Engineer: The target is a FixJ family two-component response regulator: MSATPYLVSVVDDDLSVRESLQDLLRAFCHRVETFASAEEFLASEAATLSDCLILDIGMPGMTGPELQREMASRRLHTPIVFITALKDETLRLQLIKRGAVDCLYKPLGAAGLQLALGSALKKRSQ

The starting nanobody, numbered sequentially along its chain, is: EVQLVESGGGLVQAGGSLRLSCVASGITISTRFMAWYRQPPGNERDWVATILGDDPDYADSVKGRFTVSRDNAKNTLYLQMNSLEPEDTATYYCWDFRTKIWGQGTLVTVSS

Backbone model:
Amino acid sequence: MSATPYLVSVVDDDLSVRESLQDLLRAFCHRVETFASAEEFLASEAATLSDCLILDIGMPGMTGPELQREMASRRLHTPIVFITALKDETLRLQLIKRGAVDCLYKPLGAAGLQLALGSALKKRSQ
Amino acid sequence: EVQLVESGGGLVQAGGSLRLSCVASGITISTRFMAWYRQPPGNERDWVATILGDDPDYADSVKGRFTVSRDNAKNTLYLQMNSLEPEDTATYYCWDFRTKIWGQGTLVTVSS
Repeated sequence: MSATPYLVSVVDDDLSVRESLQDLLRAFCHRVETFASAEEFLASEAATLSDCLILDIGMPGMTGPELQREMASRRLHTPIVFITALKDETLRLQLIKRGAVDCLYKPLGAAGLQLALGSALKKRSQ
Repeated sequence: EVQLVESGGGLVQAGGSLRLSCVASGITISTRFMAWYRQPPGNERDWVATILGDDPDYADSVKGRFTVSRDNAKNTLYLQMNSLEPEDTATYYCWDFRTKIWGQGTLVTVSS
């Protein structure tokens, strides 16, 4: 059952981040799926169905940028918003230059997340 | 146990070159998303370069002078630094985004 037209997927190995984002995204009235790893995400239907992917940069196994590259090789062009605890503005800008919609610093605020999601969903419709 | 060990730092005159090494154990680096960072004296750690597979990116301040590469047989990440400037003086670290492990760092001092 879907209350909205959009599915937002979250990939982050940190349970507290996944729970926080799930609560926040549901408050925005989106469908939400969360995954503890890039590999779980890729094995799921969400890999082809997601309208936006919120993606941690550093994870055990496949990292966020590695997942982005893998998705591109599969011709999956889901808009990606990276999230990271590593505050490095220069790296953030390079990730955006390489095709991410945005890169947000953890802990995430509701306003910043809502703006990034708006950009991601607008880019998808264009 | 995962370890990253940087080496190759030292004192060099401006305009000179150094090659830094980061030897990894406990992981295989051959396709990983990895980075070089540096921490100038009294300042925060700054991003220098990343490599994803064979695809590097560089901070604007080092582009054209520094080259990141890896040797899969030696499980080693390299930073070739040419045309060094006093502003490049820093402790250089390698970083693995999968394990979130820093190395111990290697000090580079560039004198004028």

Analyst: None of these binders has been made or assayed, so every structure and binding effect is a prediction.

Engineer: Tell me what Arg32Lys/Gly53Glu/Arg98Tyr does to affinity. Binder Arg32 and Gly53 graze target Glu66 and Arg69, respectively. Binder Arg98, in CDR3, salt-bridges Glu66, hydrogen-bonds to Gly61's backbone and lies against Thr63.

Analyst: Lowers it sharply, by prediction. No reliable bound arrangement emerges, and the three mutations can't be judged separately. The starting design remains the parent sequence.

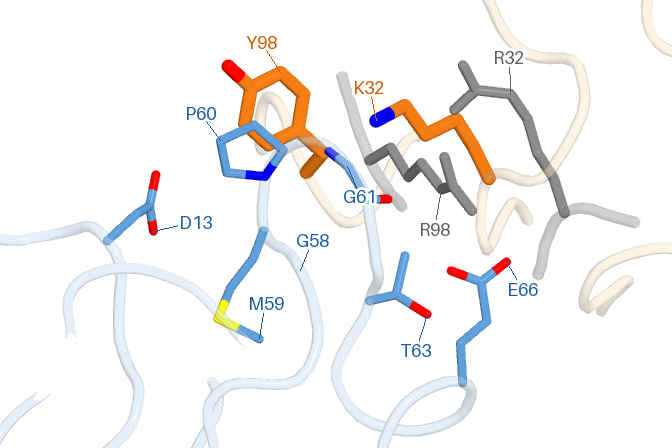
Arg98Tyr and Arg32Lys near target Gly61, Thr63 and Glu66, with old side chains gray, new ones orange and target residues blue. These views use one predicted model apiece and draw its polar contacts as dashes; only those that persist from model to model count as bonds in the text.

Engineer: Would Arg32Asn/Phe33Tyr/Asp57Asn hurt how this binder sticks? Besides Arg32's light contact, CDR1's Phe33 rests on target Pro65 and Glu66, and CDR2's Asp57 pairs with target Arg98.

Analyst: Yes, it's predicted to hurt badly, leaving no dependable pose. Neutralising Asp57 may contribute, since an amide cannot form a salt bridge.

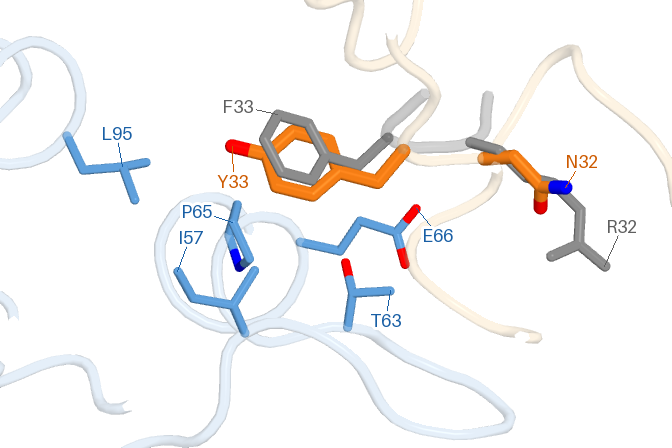
Phe33Tyr and Arg32Asn overlaid on the parent pose, by target Thr63, Pro65 and Glu66.

Engineer: Would Arg32Phe/Phe33Leu/Asp55Asn help or hurt? It changes the same CDR1 pair, plus Asp55, which also salt-bridges target Arg98.

Analyst: Hurt, heavily, in the model, which can't place the binder with confidence. A ring at 33 and a charge at 55 disappear together, and either could matter.

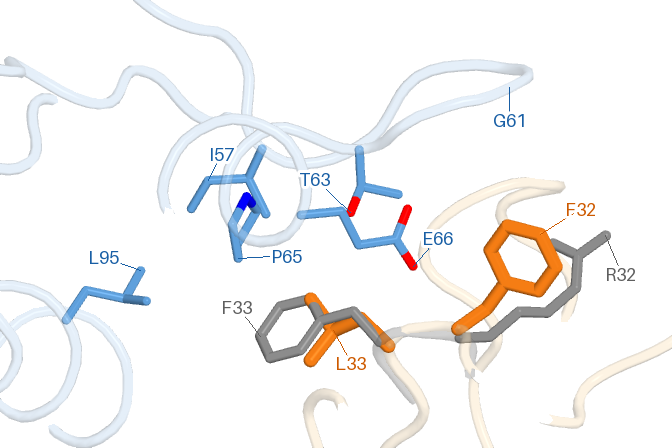
Phe33Leu and Arg32Phe overlaid on the parent pose, near target Pro65 and Glu66.

Engineer: How would you characterise the impact of Thr50Leu/Asp57Glu/Phe97Tyr on the bound state? Thr50 skims target Leu91, and Asp57 holds target Arg98. CDR3's Phe97 nestles against target Ile57 and Leu91, with a backbone hydrogen bond to Met59.

Analyst: It's predicted to be strongly destabilised, with no clear pose. Tyrosine's hydroxyl might sit poorly among those greasy side chains, though it isn't isolated here.

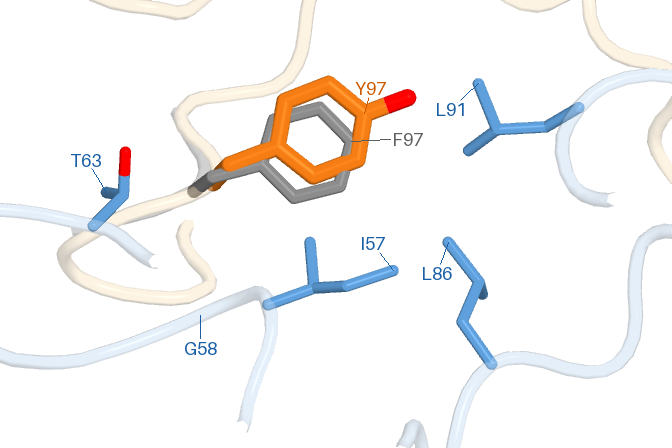
Phe97Tyr overlaid on the parent pose, among target Ile57, Leu86 and Leu91.

Engineer: Tell me what Thr31Arg/Leu52Gly/Arg98Ile does to affinity. Thr31 brushes target Glu66, which binder Arg98 salt-bridges. CDR2's Leu52 covers target Pro65, Glu66 and Arg69, and its backbone hydrogen-bonds to Arg69.

Analyst: Predicted affinity falls steeply, and the docking becomes uncertain. Glycine leaves no side chain to cover that helix, which is one plausible cause.

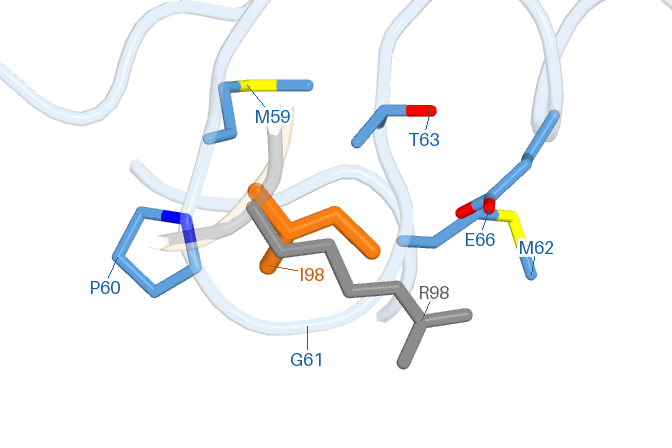
Arg98Ile overlaid on the parent pose, beside target Gly61, Thr63 and Glu66.

Engineer: Would Phe97His alone hurt binding? That's the ring against target Ile57 and Leu91.

Analyst: Yes, it's predicted to hurt greatly, and no convincing complex forms. Histidine is aromatic but smaller and more polar, so this patch probably needs a hydrophobic partner.

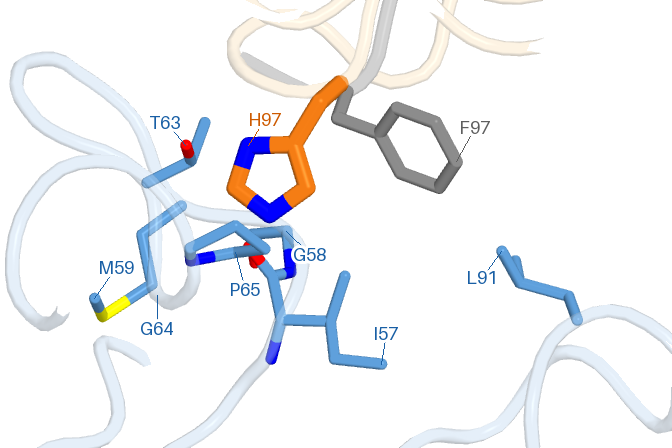
Phe97His overlaid on the parent pose, near target Ile57, Met59 and Leu91.

Engineer: Would Thr50Ile/Leu52Arg/Asp55Ser help or hurt? Thr50 is just within reach of target Leu91, Leu52 lies on the Pro65 helix, and Asp55 pairs with target Arg98.

Analyst: Hurt, severely, with no trustworthy pose predicted. Adding a positive charge and removing a negative one may be unwelcome near target Arg69 and Arg98.

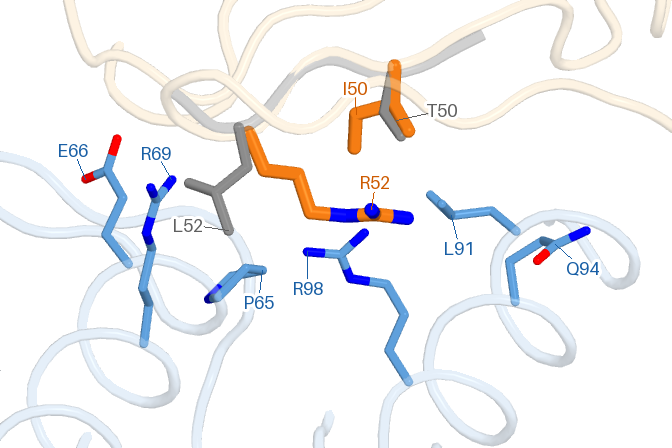
Leu52Arg and Thr50Ile overlaid on the parent pose, facing target Glu66, Arg69 and Leu91.

Engineer: What is the impact of Asp55Trp/Phe97Leu on the bound state? These residues meet target Arg98 and the Ile57–Leu91 patch, respectively.

Analyst: It's computed to be greatly destabilised, without a settled pose. Leucine stays hydrophobic but may fit less well, and the lost salt bridge could equally be responsible.

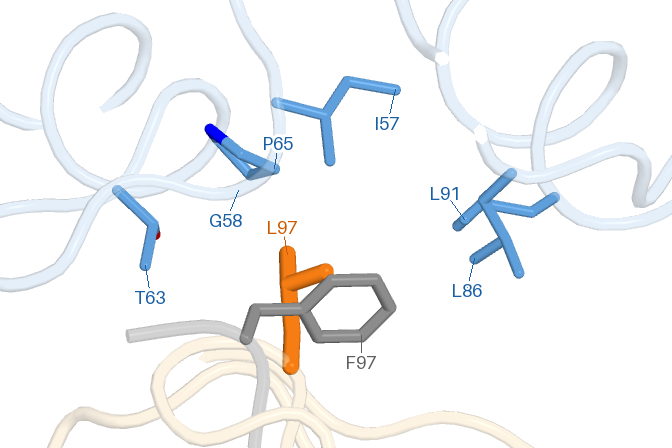
Phe97Leu among target Ile57, Leu86 and Leu91.

Engineer: Tell me what Pro56Gln/Trp95Tyr does to affinity. Binder Pro56 has no consistent target contact, and Trp95 lightly touches target Leu86.

Analyst: Raises it, by prediction, so this becomes the parent sequence. Gln56's backbone hydrogen-bonds to target Arg98, while Tyr95 still only grazes Leu86. Removing proline may let CDR2 settle better, but neither mutation can take sole credit.

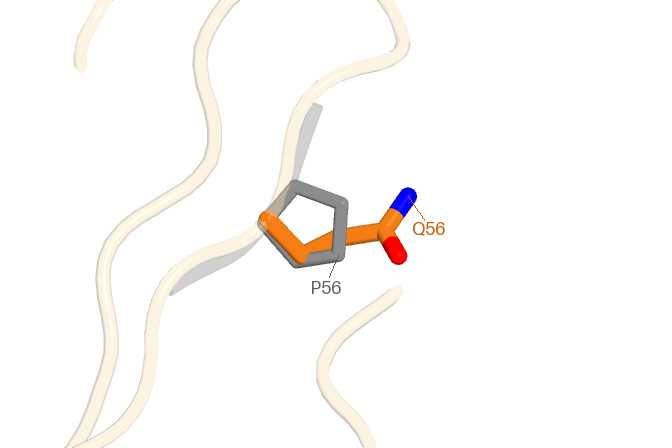
Pro56Gln, with no target residue near enough to draw.

Engineer: Would Asp57Pro/Ala59Arg hurt binding? Asp57 now hydrogen-bonds to target Gln94 as well as salt-bridging target Arg98. Binder Ala59 skims target Thr90.

Analyst: Yes, it's predicted to hurt, so the parent sequence stays. Pro57 still leans on both residues but makes neither polar interaction, and Gln56's hydrogen bond vanishes. Arg59 only skims Thr90. Packing alone seems a poor substitute for the carboxylate.

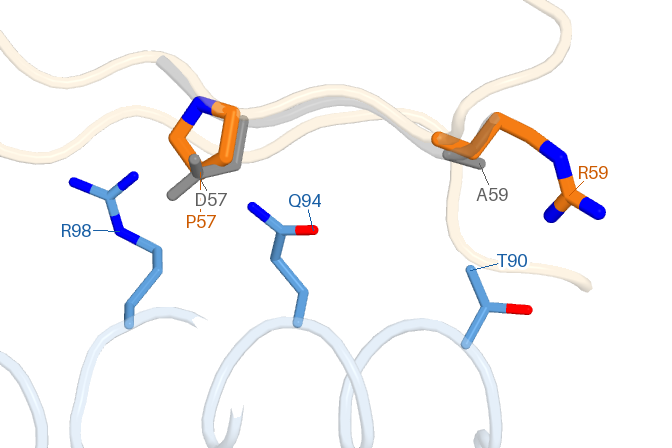
Asp57Pro and Ala59Arg beside target Thr90, Gln94 and Arg98.

Engineer: Would Thr31Ile/Gly53Asn/Asp57Glu help or hurt? The first two sit at the fringe of target Glu66 and Arg69, while Asp57 engages target Gln94 and Arg98.

Analyst: Hurt, by a wide predicted margin, with the pose unresolved. Glutamate keeps the charge but reaches farther, which might spoil the geometry. The other mutations could also be responsible.

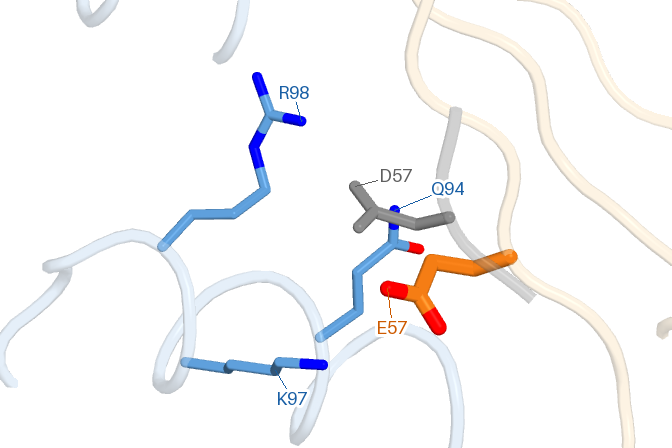
Asp57Glu near target Gln94, Lys97 and Arg98.

Engineer: How does Leu52Glu/Lys100Phe affect the bound state? Leu52 covers the Pro65 helix. CDR3's Lys100 salt-bridges target Asp13 and hydrogen-bonds to Gly58's backbone.

Analyst: It's predicted to be badly destabilised, and no firm pose remains. Phenylalanine can make neither of lysine's polar contacts, and Glu52 might repel target Glu66.

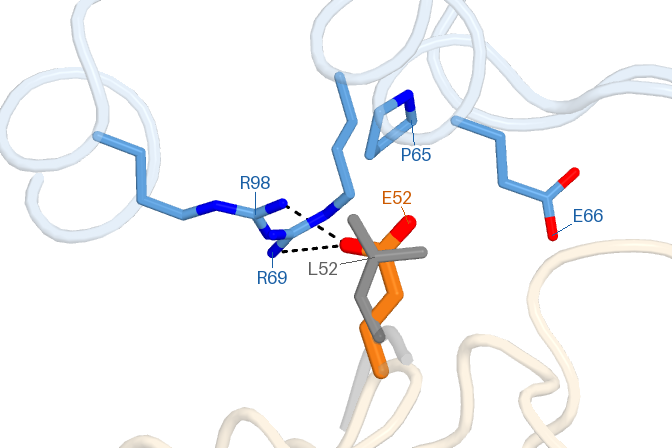
Leu52Glu facing target Pro65, Glu66 and Arg69.

Engineer: Tell me what Leu52Tyr/Arg98Trp does to affinity. Leu52 lies against target Pro65, Glu66 and Arg69, and binder Arg98 against Gly61, Thr63 and Glu66.

Analyst: Lowers it drastically in the model, which finds no credible placement. Either bulky ring may crowd its site.

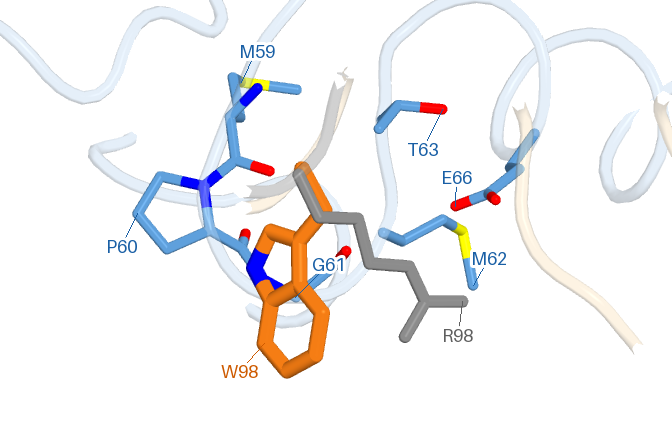
Arg98Trp overlaid on the parent pose, by target Pro60, Gly61 and Thr63.

Engineer: Would Arg98Ala alone hurt binding? The binder's arginine has that salt bridge to target Glu66 and hydrogen bond to Gly61.

Analyst: No, it should help, actually, and this is the new parent sequence. Ala98 merely brushes target Met59, Pro60, Gly61 and Thr63, so contacts don't explain the predicted gain. Perhaps confining a long, charged side chain costs more than its bonds repay.

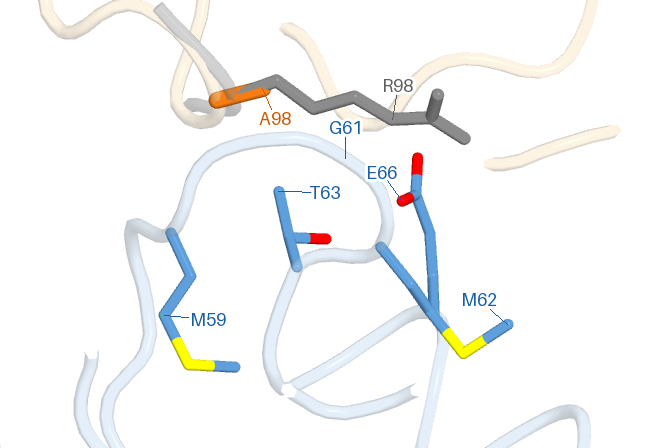
Arg98Ala near target Met59, Gly61, Thr63 and Glu66.

Engineer: Would Ala98Asn help or hurt, given alanine's light contact with that target loop?

Analyst: Hurt, and the predicted loss is large, so alanine stays. Yet Asn98 hydrogen-bonds to the backbones of target Met59 and Gly61 and presses on Pro60, while Lys100 regains its bond to Gly58. Nothing in those contacts accounts for the drop.

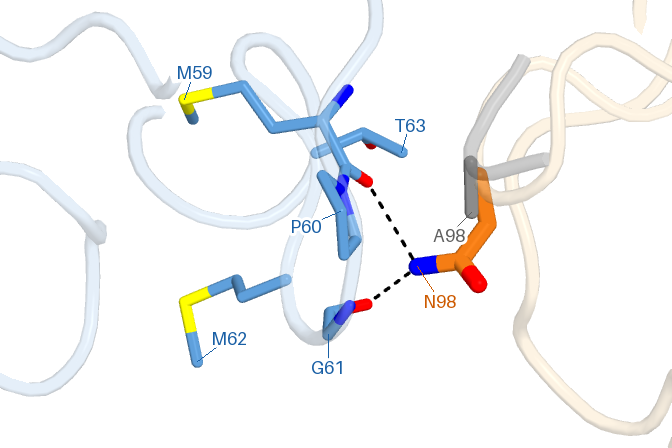
Ala98Asn beside target Met59, Pro60 and Gly61.

Engineer: How would you characterise the impact of Phe33His/Leu52Met/Ala98Asn on the bound state? Phe33 and Leu52 share target Pro65 and Glu66, Leu52 also meets Arg69, and Ala98 grazes the Met59 loop.

Analyst: It's predicted to be stabilised, and all three enter the parent sequence. His33 keeps the packing and hydrogen-bonds to target Thr63, Met52 retains leucine's contacts, and Asn98 bonds to the Met59 and Gly61 backbones. Framework Asp46 gains a hydrogen bond to target Thr90, although it nears the like-charged Asp88, and binder Lys63 approaches target Arg98. Since Asn98 alone is unfavourable, the benefit presumably depends on His33, Met52 or both.

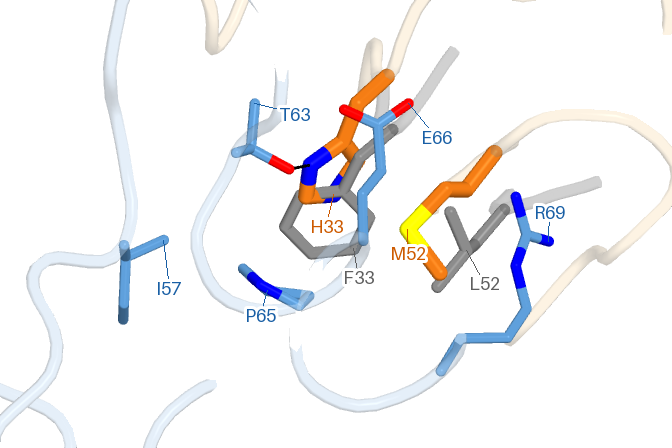
Phe33His and Leu52Met against target Thr63, Pro65, Glu66 and Arg69.

Engineer: Tell me what Phe97Ala does to affinity. The ring still sits on target Ile57 and Leu91, with its backbone bonded to Met59.

Analyst: Lowers it substantially, by prediction. Ala97 only skims target Gly58, Met59 and Thr63, and framework Tyr37 loses its hydrogen bond and packing with target Asp88. The ring probably both fills the hydrophobic patch and steadies neighbouring contacts.

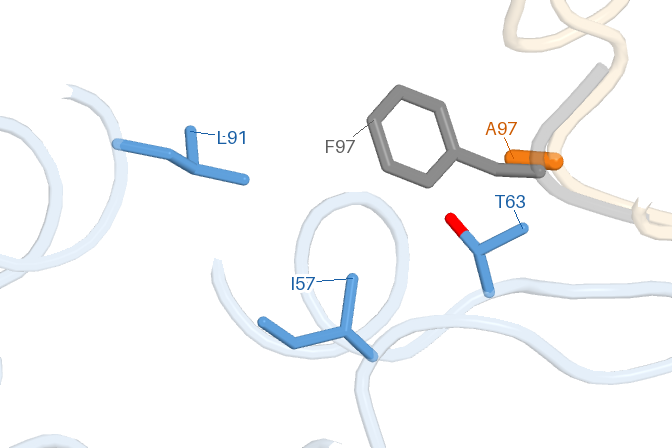
Phe97Ala near target Ile57, Thr63 and Leu91.

Engineer: Would Thr31Asn/His33Asp/Met52Leu hurt binding? Thr31 brushes target Glu66, His33 bonds to Thr63, and Met52 covers Pro65, Glu66 and Arg69.

Analyst: Yes, it's predicted to hurt a great deal, leaving the pose in doubt. Leucine is tolerated in earlier designs, so I suspect Asp33, which trades a ring for a negative charge beside Glu66, though this round can't establish that.

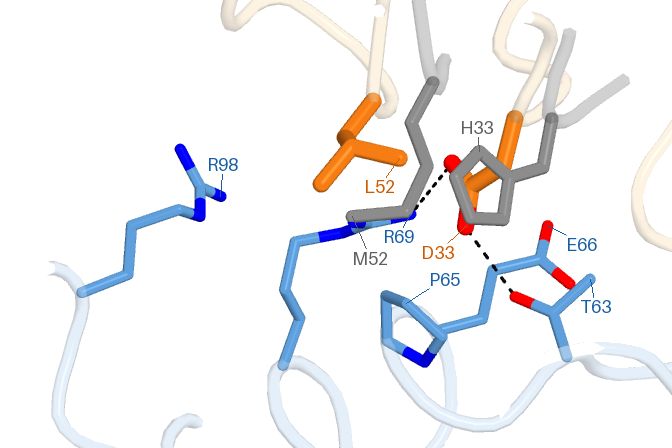
His33Asp and Met52Leu by target Thr63, Pro65, Glu66 and Arg69.

Engineer: Which design comes out best overall?

Analyst: The one carrying Phe33His/Leu52Met/Pro56Gln/Trp95Tyr/Arg98Asn, with a confidently modelled interface and far better predicted binding than the start: EVQLVESGGGLVQAGGSLRLSCVASGITISTRHMAWYRQPPGNERDWVATIMGDDQDYADSVKGRFTVSRDNAKNTLYLQMNSLEPEDTATYYCYDFNTKIWGQGTLVTVSS

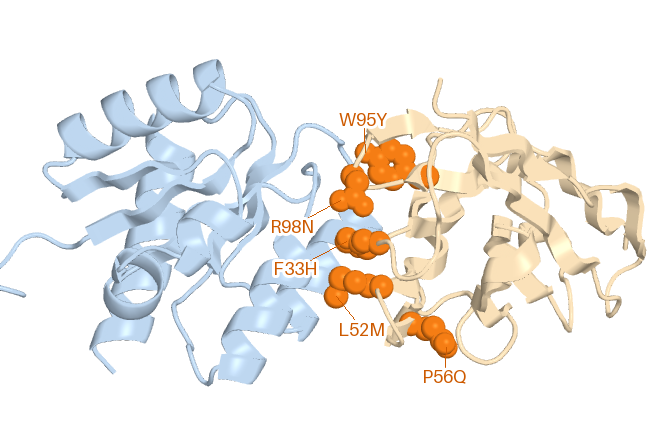
The final complex, with the target pale blue, the binder pale orange and the changed side chains as orange spheres.

Engineer: So what does this target want from a binder?

Analyst: The predictions most clearly favour phenylalanine at binder 97, against target Ile57 and Leu91. Over the Pro65 helix they favour a ring at 33 and a flexible hydrophobic chain at 52, best as histidine and methionine. Position 98 favours alanine over arginine, or asparagine when those two accompany it. Gln56 and Tyr95 are favoured as a pair.

Charges complement the target in the final model: binder Asp55 pairs with Arg69, Asp57 with Arg98, Asp60 with Lys97, and Lys100 with Asp13. The framework contributes too, with Tyr37 and Trp102 on target Leu86, Tyr37 also bonding to Asp88, and Trp47 on Thr90, Leu91 and Gln94.

The predictions argue against a small or polar residue at 97. Less certainly, because those mutations come in groups, they argue against removing the binder's paired charges, putting charge at 33 or 52, or placing bulky rings at 52 or 98. Extra hydrogen bonds alone don't guarantee better predicted binding.